The target is a TfoX/Sxy family protein from Algiphilus sp., or possibly one domain of it. The binder, an antibody Fv, engages a site of strands and loops where aromatic and methionine side chains lie among arginines.

Target sequence: MNADLQFAQLVADQLSEWAPIRPRRMFGGVGLFREGRMFALVYDGALYFKCNAQNAAAFDAVQAPAFCYHRQGRTIALSYRQAPEAAIDDADDLRGWADHAWRAALSKSHDTN

Starting Fv: VH: QVQLVQSGAEVRKPGASVKVSCKASGDTSSSRVISWVRQAPGQGLEWMGGIIFSIQFANYAQAFQGRVTITANESTSTAYMELSSLRSEDTAIYYCARYDLELDGFLYWGAGTLVTVSS VL: DIQMTQSPSTLSASIGDRVTITCRASEGIDEQLAWYQQKPGKAPKLLIYKASNLFSGAPSRFSGSGSGTDFTLTISSLQPDDFATYYCQQSESIRYTFGGGTKLEIK

Predicted complex (target, then binder):
Amino acid sequence: MNADLQFAQLVADQLSEWAPIRPRRMFGGVGLFREGRMFALVYDGALYFKCNAQNAAAFDAVQAPAFCYHRQGRTIALSYRQAPEAAIDDADDLRGWADHAWRAALSKSHDTN
Amino acid sequence: QVQLVQSGAEVRKPGASVKVSCKASGDTSSSRVISWVRQAPGQGLEWMGGIIFSIQFANYAQAFQGRVTITANESTSTAYMELSSLRSEDTAIYYCARYDLELDGFLYWGAGTLVTVSS
Amino acid sequence: DIQMTQSPSTLSASIGDRVTITCRASEGIDEQLAWYQQKPGKAPKLLIYKASNLFSGAPSRFSGSGSGTDFTLTISSLQPDDFATYYCQQSESIRYTFGGGTKLEIK
């Protein structure tokens, strides 16, 4: 079984009292979807949450890395930041981070109805 | 009902660039994933790359790294593929295809755009 | 990139025959494999998803099997409409790949 898929399923289970979460494989990673909207992703063993101006300070406070990939010799950073390791071990803390990511995902998706 | 409408046929000279569009009509999903697949005359299907609209994450086949750029406009539900430094062997039909995340397969396909590269 | 090797590249068969087409992945892809049918001048059509699931728009004479690296597409009783080219495609890795295709011709 794919290790990132196993990790994503664990995260979805940890968040089950917050909302039904659907992990979906895409491009070798795993997107985490609530109500059809992606708010988090798992790639190469790490969990990343959607960020925006409203939640960026919390990630900056823990120096959370951005999700980055290389394209044509350049590093491209997505608006996703790595979850603190401590949050993964604490379901209440994880739900708080997930809720901020969900709110960030909602603000962008309202433009596309 | 999702329908993929592609831009019309193109003719280019070697060394030029071409940009093909694909509008995903009726697709309001925030999880839209569009790929580009080409087929040269008498040849098989070749995945070029794809893009996740909501996060603007594009990924490319190794053979096309450095020559292809895939972008998306989420508000118009349109994906674009630009291929640079064209050669005669780039003559092909270029399909866009919508990946279905529940089936893990390409369920909807455009009709294709013929790109001809000749001097 | 994961290489997908289809065999045979061309297959001649008669109406009513049972036809088997194979696809081999260069590394394990679990069940992340789809099969497509393509007729000349048209876009491919999905037949089988996740190795063995028949897409609802595909005829019941089509079936898929396999996991890991070895996969098969079977047509139980060949019909005139089935003369086409068939492609497998993996979705396990970061970069998707298609097999080279199997052209199914009338004998």

All structures and binding effects reported here are predicted, and none come from measurements. Antibody residues are marked HC (heavy chain) or LC (light chain) and numbered sequentially along each chain; unmarked residues belong to the target. Each design is made from the reference, the best sequence so far, initially the starting Fv.

## Design 1

The mutations are HC S31->V, HC A58->S and HC D104->E, one in each heavy-chain CDR. The original residues respectively pack on F33, graze Y69 and graze R25. Relative to the reference, the set is predicted to favor complex formation, and it becomes the new reference.

HC V31 keeps the F33 contact, and HC E104 packs on R25. HC S58 hydrogen-bonds to Y69 and R71 through the backbone, with a further bond to R71. These bonds and the longer reach of glutamate may both contribute.

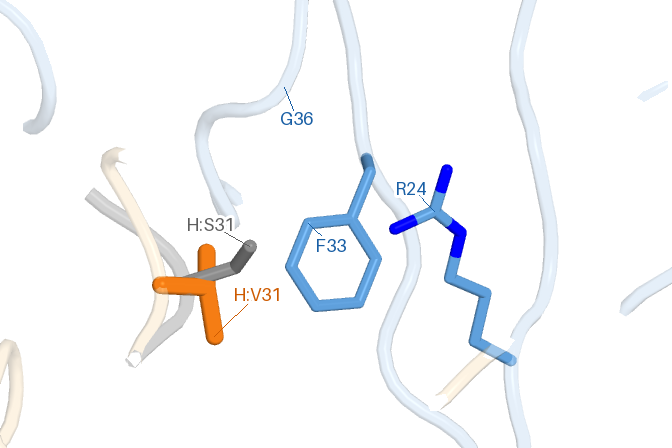
HC S31->V beside R24, F33 and G36, with the old side chain gray, the new one orange and target residues blue. Only one of the repeated predictions is pictured each time, with dashes for its possible hydrogen bonds; the description keeps to bonds found in a majority of the models.

## Design 2

HC I52->L and HC L101->I alter residues that pack on M26, the former also on F27 and the latter on R24 and F33. LC Y96->H replaces a tyrosine that packs on F27 and hydrogen-bonds to its backbone. In the reference, these mutations seem highly unfavorable to predicted binding.

No reliable complex emerges. Altered branching and a smaller ring may together spoil the fit around M26 and F27.

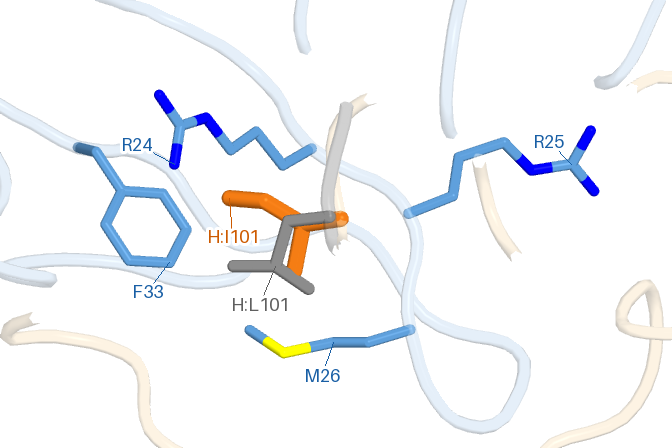
HC L101->I overlaid on the reference pose, with R24, R25, M26 and F33.

## Design 3

HC E102->D and LC E92->N change the salt-bridge partners of R24 and R25, respectively, while LC Y96->R replaces the ring against F27. This variant is predicted to be a much weaker binder.

Its placement is uncertain. Putting a positive charge in place of aromatic packing, near the target's arginines, is one plausible cause.

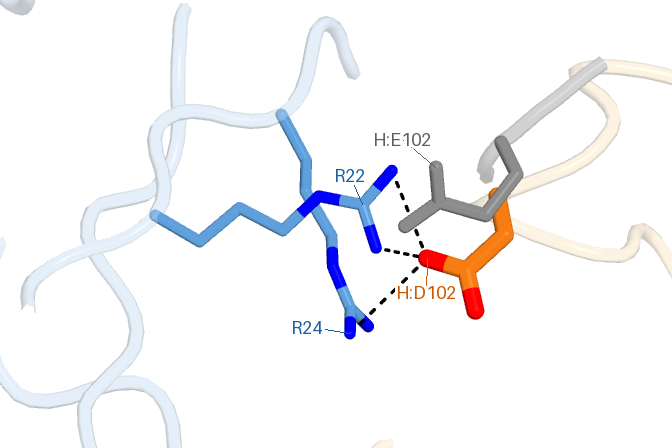
HC E102->D with R22 and R24.

## Design 4

HC V33->Y enlarges a contact with F27, HC S54->R changes a residue with no steady partner, and HC L101->M replaces the leucine against R24, M26 and F33. In silico, affinity declines sharply.

The model settles on no clear pose. Tyrosine may crowd F27, although the mutations cannot be separated.

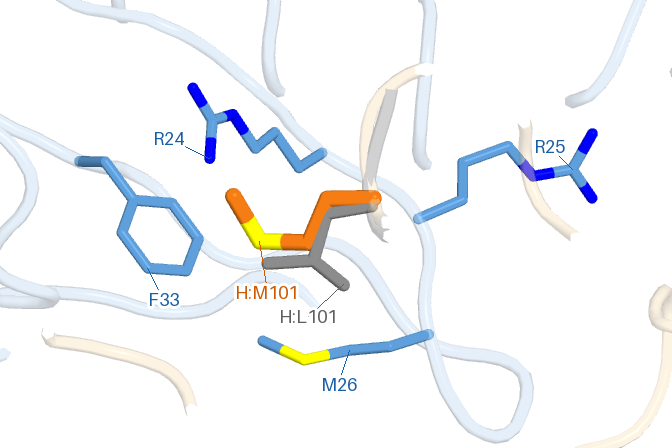
HC L101->M overlaid on the reference pose, with R24, R25, M26 and F33.

## Design 5

HC S30->P removes a hydrogen bond to the G36 backbone, and HC S54->Y puts a ring at the unengaged CDR-H2 position. Set against the reference, the variant shows inferior predicted binding.

Proline only brushes G36, and tyrosine sits loosely near M38, K50, Y80 and A105. HC S58 also loses its backbone bond to R71, so hydrogen bonds appear to be exchanged for weak contacts.

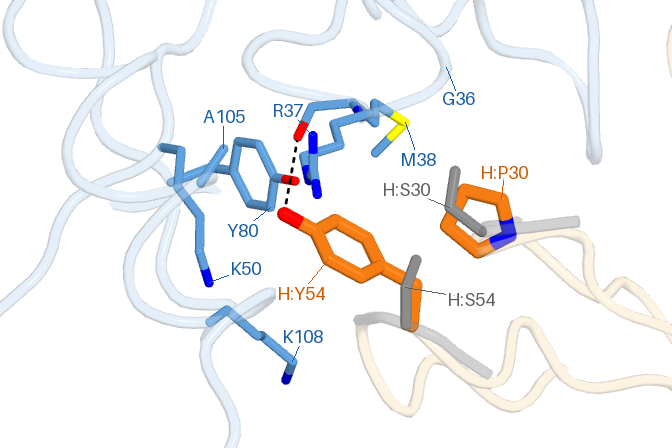
HC S30->P and HC S54->Y with G36, M38, K50, Y80 and A105.

## Design 6

HC S30->R and HC S58->R replace serines bonded to G36 and to Y69 and R71. LC E92->W replaces the glutamate bonded to N2 and R25. The sequence is expected to bind far more loosely.

No dependable pose results. Added bulk and positive charge probably suit this arginine-rich surface poorly.

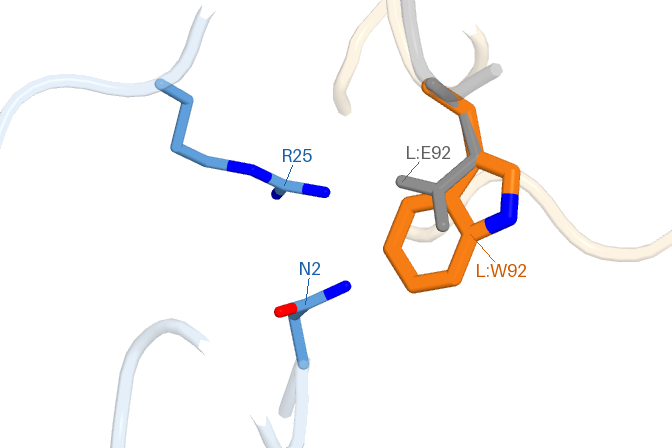
LC E92->W overlaid on the reference pose, with N2 and R25.

## Design 7

HC S58->I changes the serine bonded to Y69 and R71, and HC L101->V shortens the contact with R24, M26 and F33. LC D30->I replaces a residue that grazes M1, N2 and R25. The mutations seem to leave predicted complex formation about unaffected, and the reference stays.

HC I58 preserves the backbone bonds and packs on R71, while HC V101 retains only R24. New contacts may compensate: LC I30 packs on N2, HC Y99 packs on M26, and HC E104 and LC S91 bond to R25.

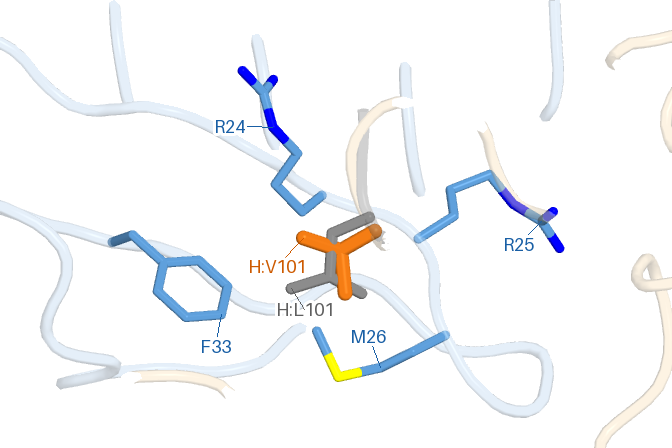
HC L101->V with R24, R25, M26 and F33.

## Design 8

HC L101->P replaces the same CDR-H3 leucine, and LC S93->D changes a CDR-L3 residue whose backbone pairs with G28. The pair seems strongly unfavorable to computed binding.

The complex is poorly defined. Proline may distort its loop, or aspartate may disturb the close approach to G28.

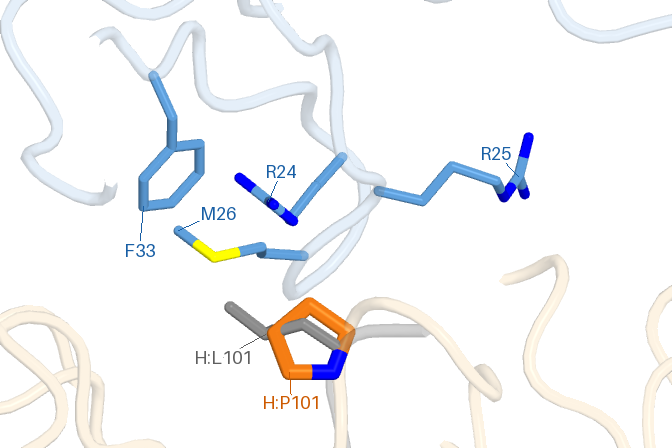
HC L101->P with R24, R25, M26 and F33.

## Design 9

HC V33->T and LC Y96->A change residues that pack on F27, and HC L101->I changes the leucine against R24, M26 and F33. The variant is modelled as a far weaker binder.

It has no credible pose, plausibly because F27 loses an aromatic partner and gains a polar neighbor.

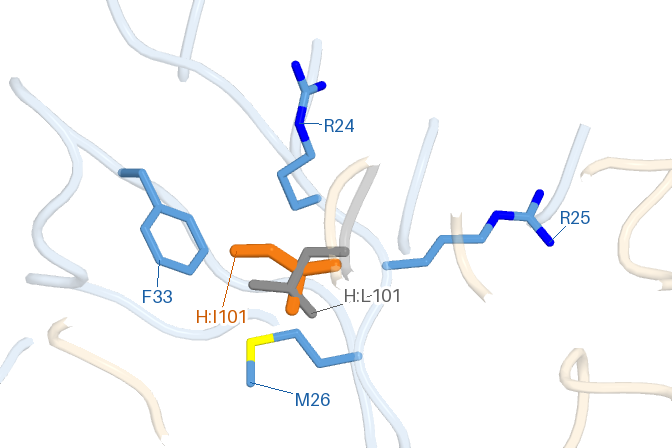
HC L101->I with R24, R25, M26 and F33.

## Design 10

HC F57->L removes a ring that spans F27, Y69 and L78. HC Y99->L changes a residue grazing R25, and LC I94->F enlarges another contact with F27. In silico, affinity falls far below that of the reference.

The binding mode is unresolved. All three replacements are hydrophobic, which suggests that shape also matters here.

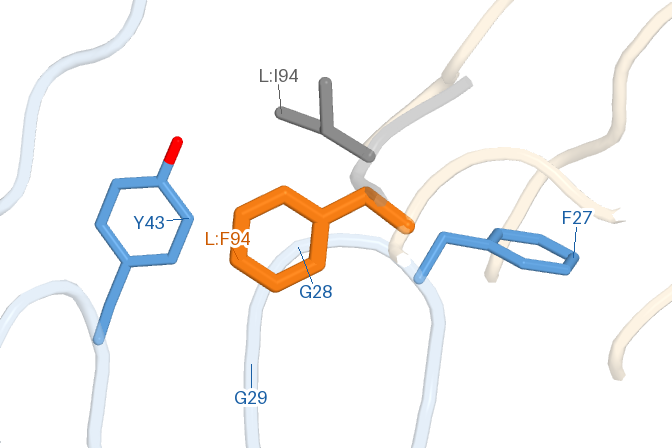
LC I94->F with F27, G28, G29 and Y43.

## Design 11

HC S58->L, LC Q32->W and LC S93->Y enlarge residues that hydrogen-bond to Y69 and R71, to R25, and to G28, respectively. Against the reference, predicted binding is markedly inferior.

No convincing complex forms. Since HC position 58 accommodates isoleucine in design 7, crowding by the two new rings is the likelier cause.

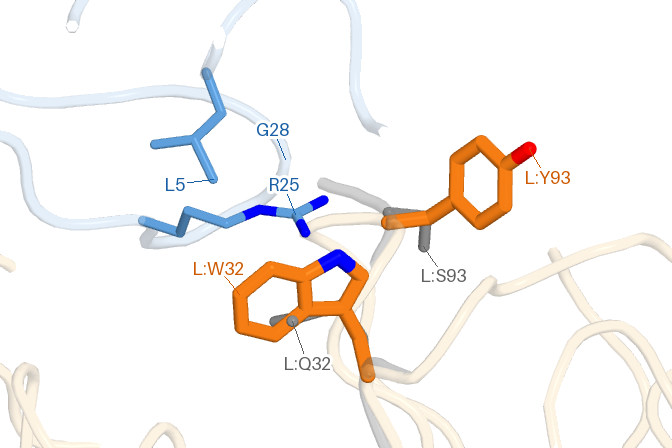
LC S93->Y and LC Q32->W overlaid on the reference pose, with L5, R25 and G28.

## Design 12

HC G50->N adds a side chain where glycine just reaches F27, and HC E104->D shortens the residue packed on R25. The sequence is predicted to bind much more loosely.

Its pose is uncertain. The starting Fv docks with HC D104, so suspicion falls mainly on asparagine intruding beside F27.

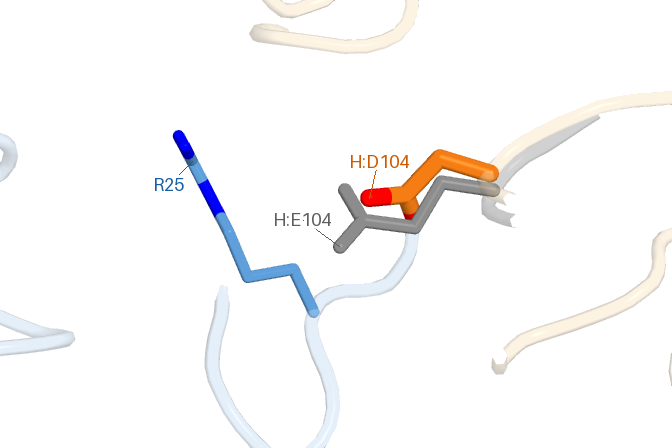
HC E104->D overlaid on the reference pose, with R25.

## Design 13

LC E92->K reverses the charge of a residue bonded to N2 and R25, and LC Y96->L replaces the tyrosine bonded to the F27 backbone. The pair is predicted to disfavor complex formation.

Lysine only skims N2 and G28, while R25 forms salt bridges with HC E104 and LC E31 instead. Leucine packs on F27 but lacks the hydrogen bond, and HC S58 loses its backbone bond to R71. These losses may outweigh the new bridges.

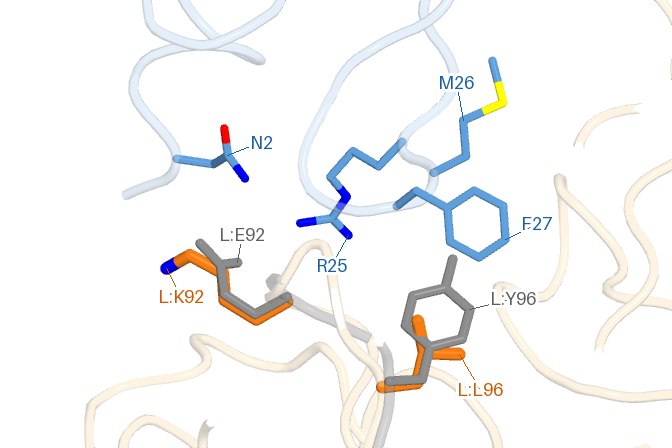
LC E92->K and LC Y96->L with N2, R25, M26 and F27.

## Design 14

HC S30->P, at the G36 contact, and HC S54->Y, at the unengaged position, return with LC E92->A, which removes the bonds to N2 and R25. The combination seems highly favorable to predicted binding and becomes the reference.

HC P30 now packs on G36, and HC Y54 hydrogen-bonds to the A105 backbone. R25 loses its hydrogen bond to LC Q32 but bridges to HC E104 and LC E31. Only LC E92->A distinguishes this design from design 5, so it accounts for the reversal in this background. Alanine may free R25 for other partners and let the Fv seat better.

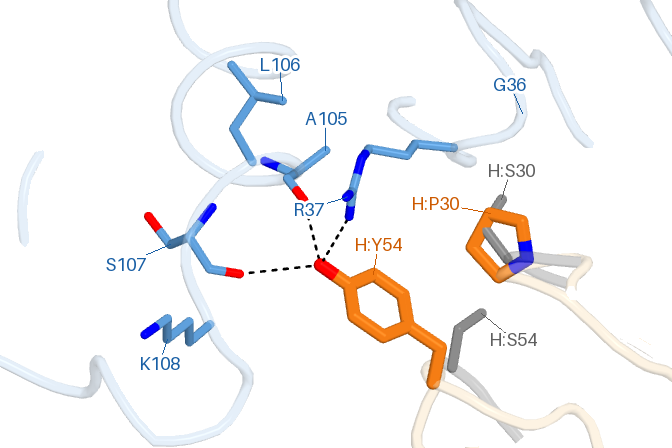
HC S30->P and HC S54->Y with G36, R37, A105 and K108.

## Design 15

HC L101->Y enlarges the residue against R24, M26 and F33, and LC Y96->A removes the ring and hydrogen bond at F27. The variant is expected to be a much weaker binder than the new reference.

No reliable pose is found. One contact may be overfilled while the other is left hollow.

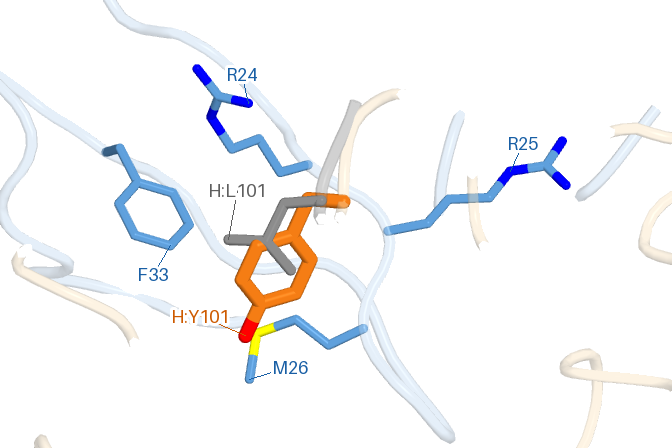
HC L101->Y with R24, R25, M26 and F33.

## Design 16

HC Q56->G removes a CDR-H2 side chain that grazes Y69 and L78, and HC F106->L changes a CDR-H3 residue with no steady target contact. In silico, affinity improves, and this design becomes the reference.

Neither new residue gains a contact, so the effect is probably indirect, perhaps through loop shape. Elsewhere, HC P30 packs on R37, HC W47 packs on F27, and HC Y99 bonds to the R25 backbone, while LC I94 leaves F27.

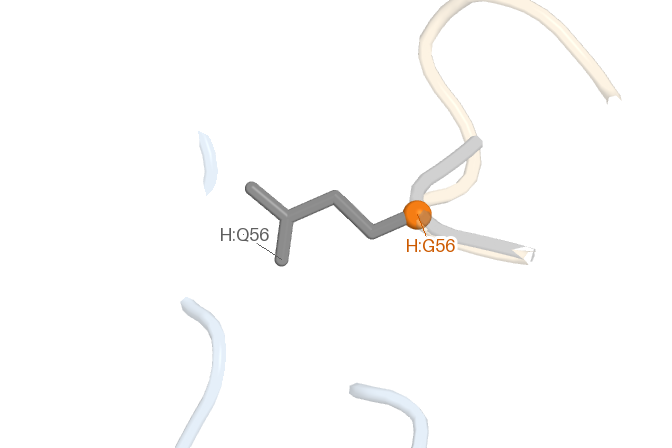
Close-up of HC Q56->G, with no target residue near enough to be drawn.

## Design 17

HC S58->A replaces the serine bonded to Y69 and R71, LC E31->D shortens a salt-bridge partner of R25, and LC I94->K replaces a residue now packed on Y69. Against the reference, computed binding is far inferior.

Aspartate keeps the bridge, but alanine and lysine make only glancing contacts. HC Y60 and HC Q65 also lose their packing on Q72. Despite gained bonds to A105 and Q72, the likely cause is loosening along Y69 to Q72.

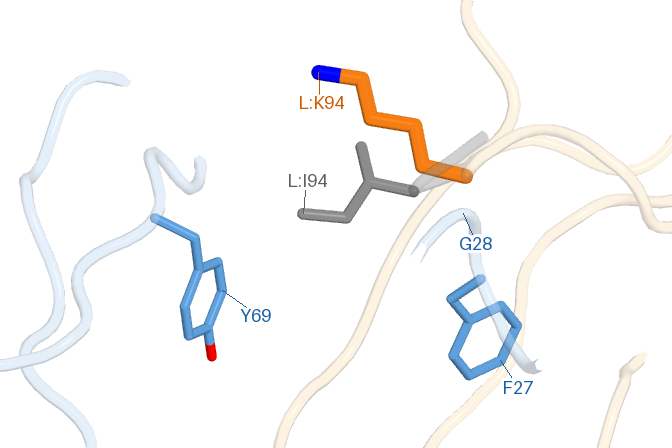
LC I94->K with F27, G28 and Y69.

## Design 18

HC I52->W enlarges the contact with M26 and F27, HC I55->Y enlarges that with M38 and Y80, and LC I94->N makes the Y69 contact polar. The sequence is predicted to bind far more loosely.

The complex cannot be placed with confidence. The rings may be too large for spaces that isoleucine fills.

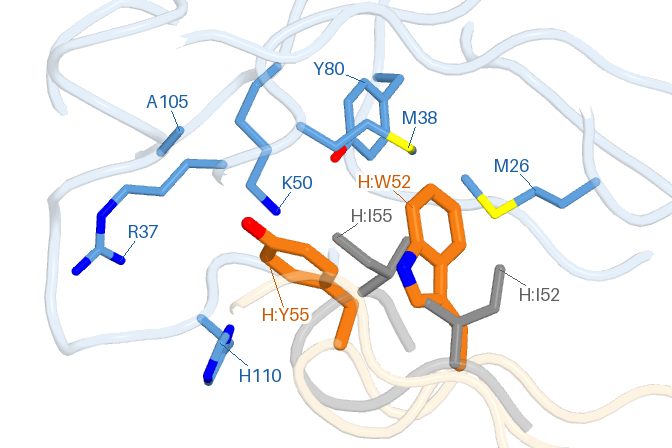
HC I52->W and HC I55->Y overlaid on the reference pose, with M26, M38 and Y80.

## What the predictions favor

Design 16 is the best overall, with a confidently modelled interface and far better predicted binding than the starting Fv. It carries HC S30->P, HC S31->V, HC S54->Y, HC Q56->G, HC A58->S, HC D104->E, HC F106->L and LC E92->A.

Final Fv: VH: QVQLVQSGAEVRKPGASVKVSCKASGDTSPVRVISWVRQAPGQGLEWMGGIIFYIGFSNYAQAFQGRVTITANESTSTAYMELSSLRSEDTAIYYCARYDLELEGLLYWGAGTLVTVSS VL: DIQMTQSPSTLSASIGDRVTITCRASEGIDEQLAWYQQKPGKAPKLLIYKASNLFSGAPSRFSGSGSGTDFTLTISSLQPDDFATYYCQQSASIRYTFGGGTKLEIK

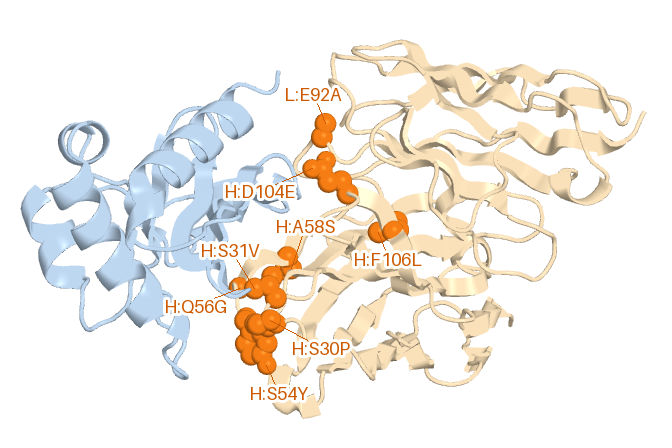
The final complex, with the target pale blue, the binder pale orange and side chains that differ from the start as orange spheres.

The predictions favor a close hydrophobic fit around M26 and F27, supplied by HC V33, HC W47, HC I52, HC F57 and LC Y96, whose hydroxyl can also bond to the F27 backbone. Aliphatic side chains suit the neighboring patches: HC V31 and HC L101 at F33, HC I55 at M38 and Y80, and LC I94 at Y69.

R25 is best served by acids at HC 104 and LC 31, with alanine at LC 92. Serines at HC 58 and LC 93 support backbone hydrogen bonds to Y69 and R71 and to G28. HC P30 and HC Y54, the latter finally contacting H110, are favored only alongside LC E92->A.

Most mutations are tested in groups, so individual effects remain uncertain. The pattern nonetheless argues against replacing LC Y96, adding bulk around F27 or G28, and bringing positive charge to this arginine-rich site.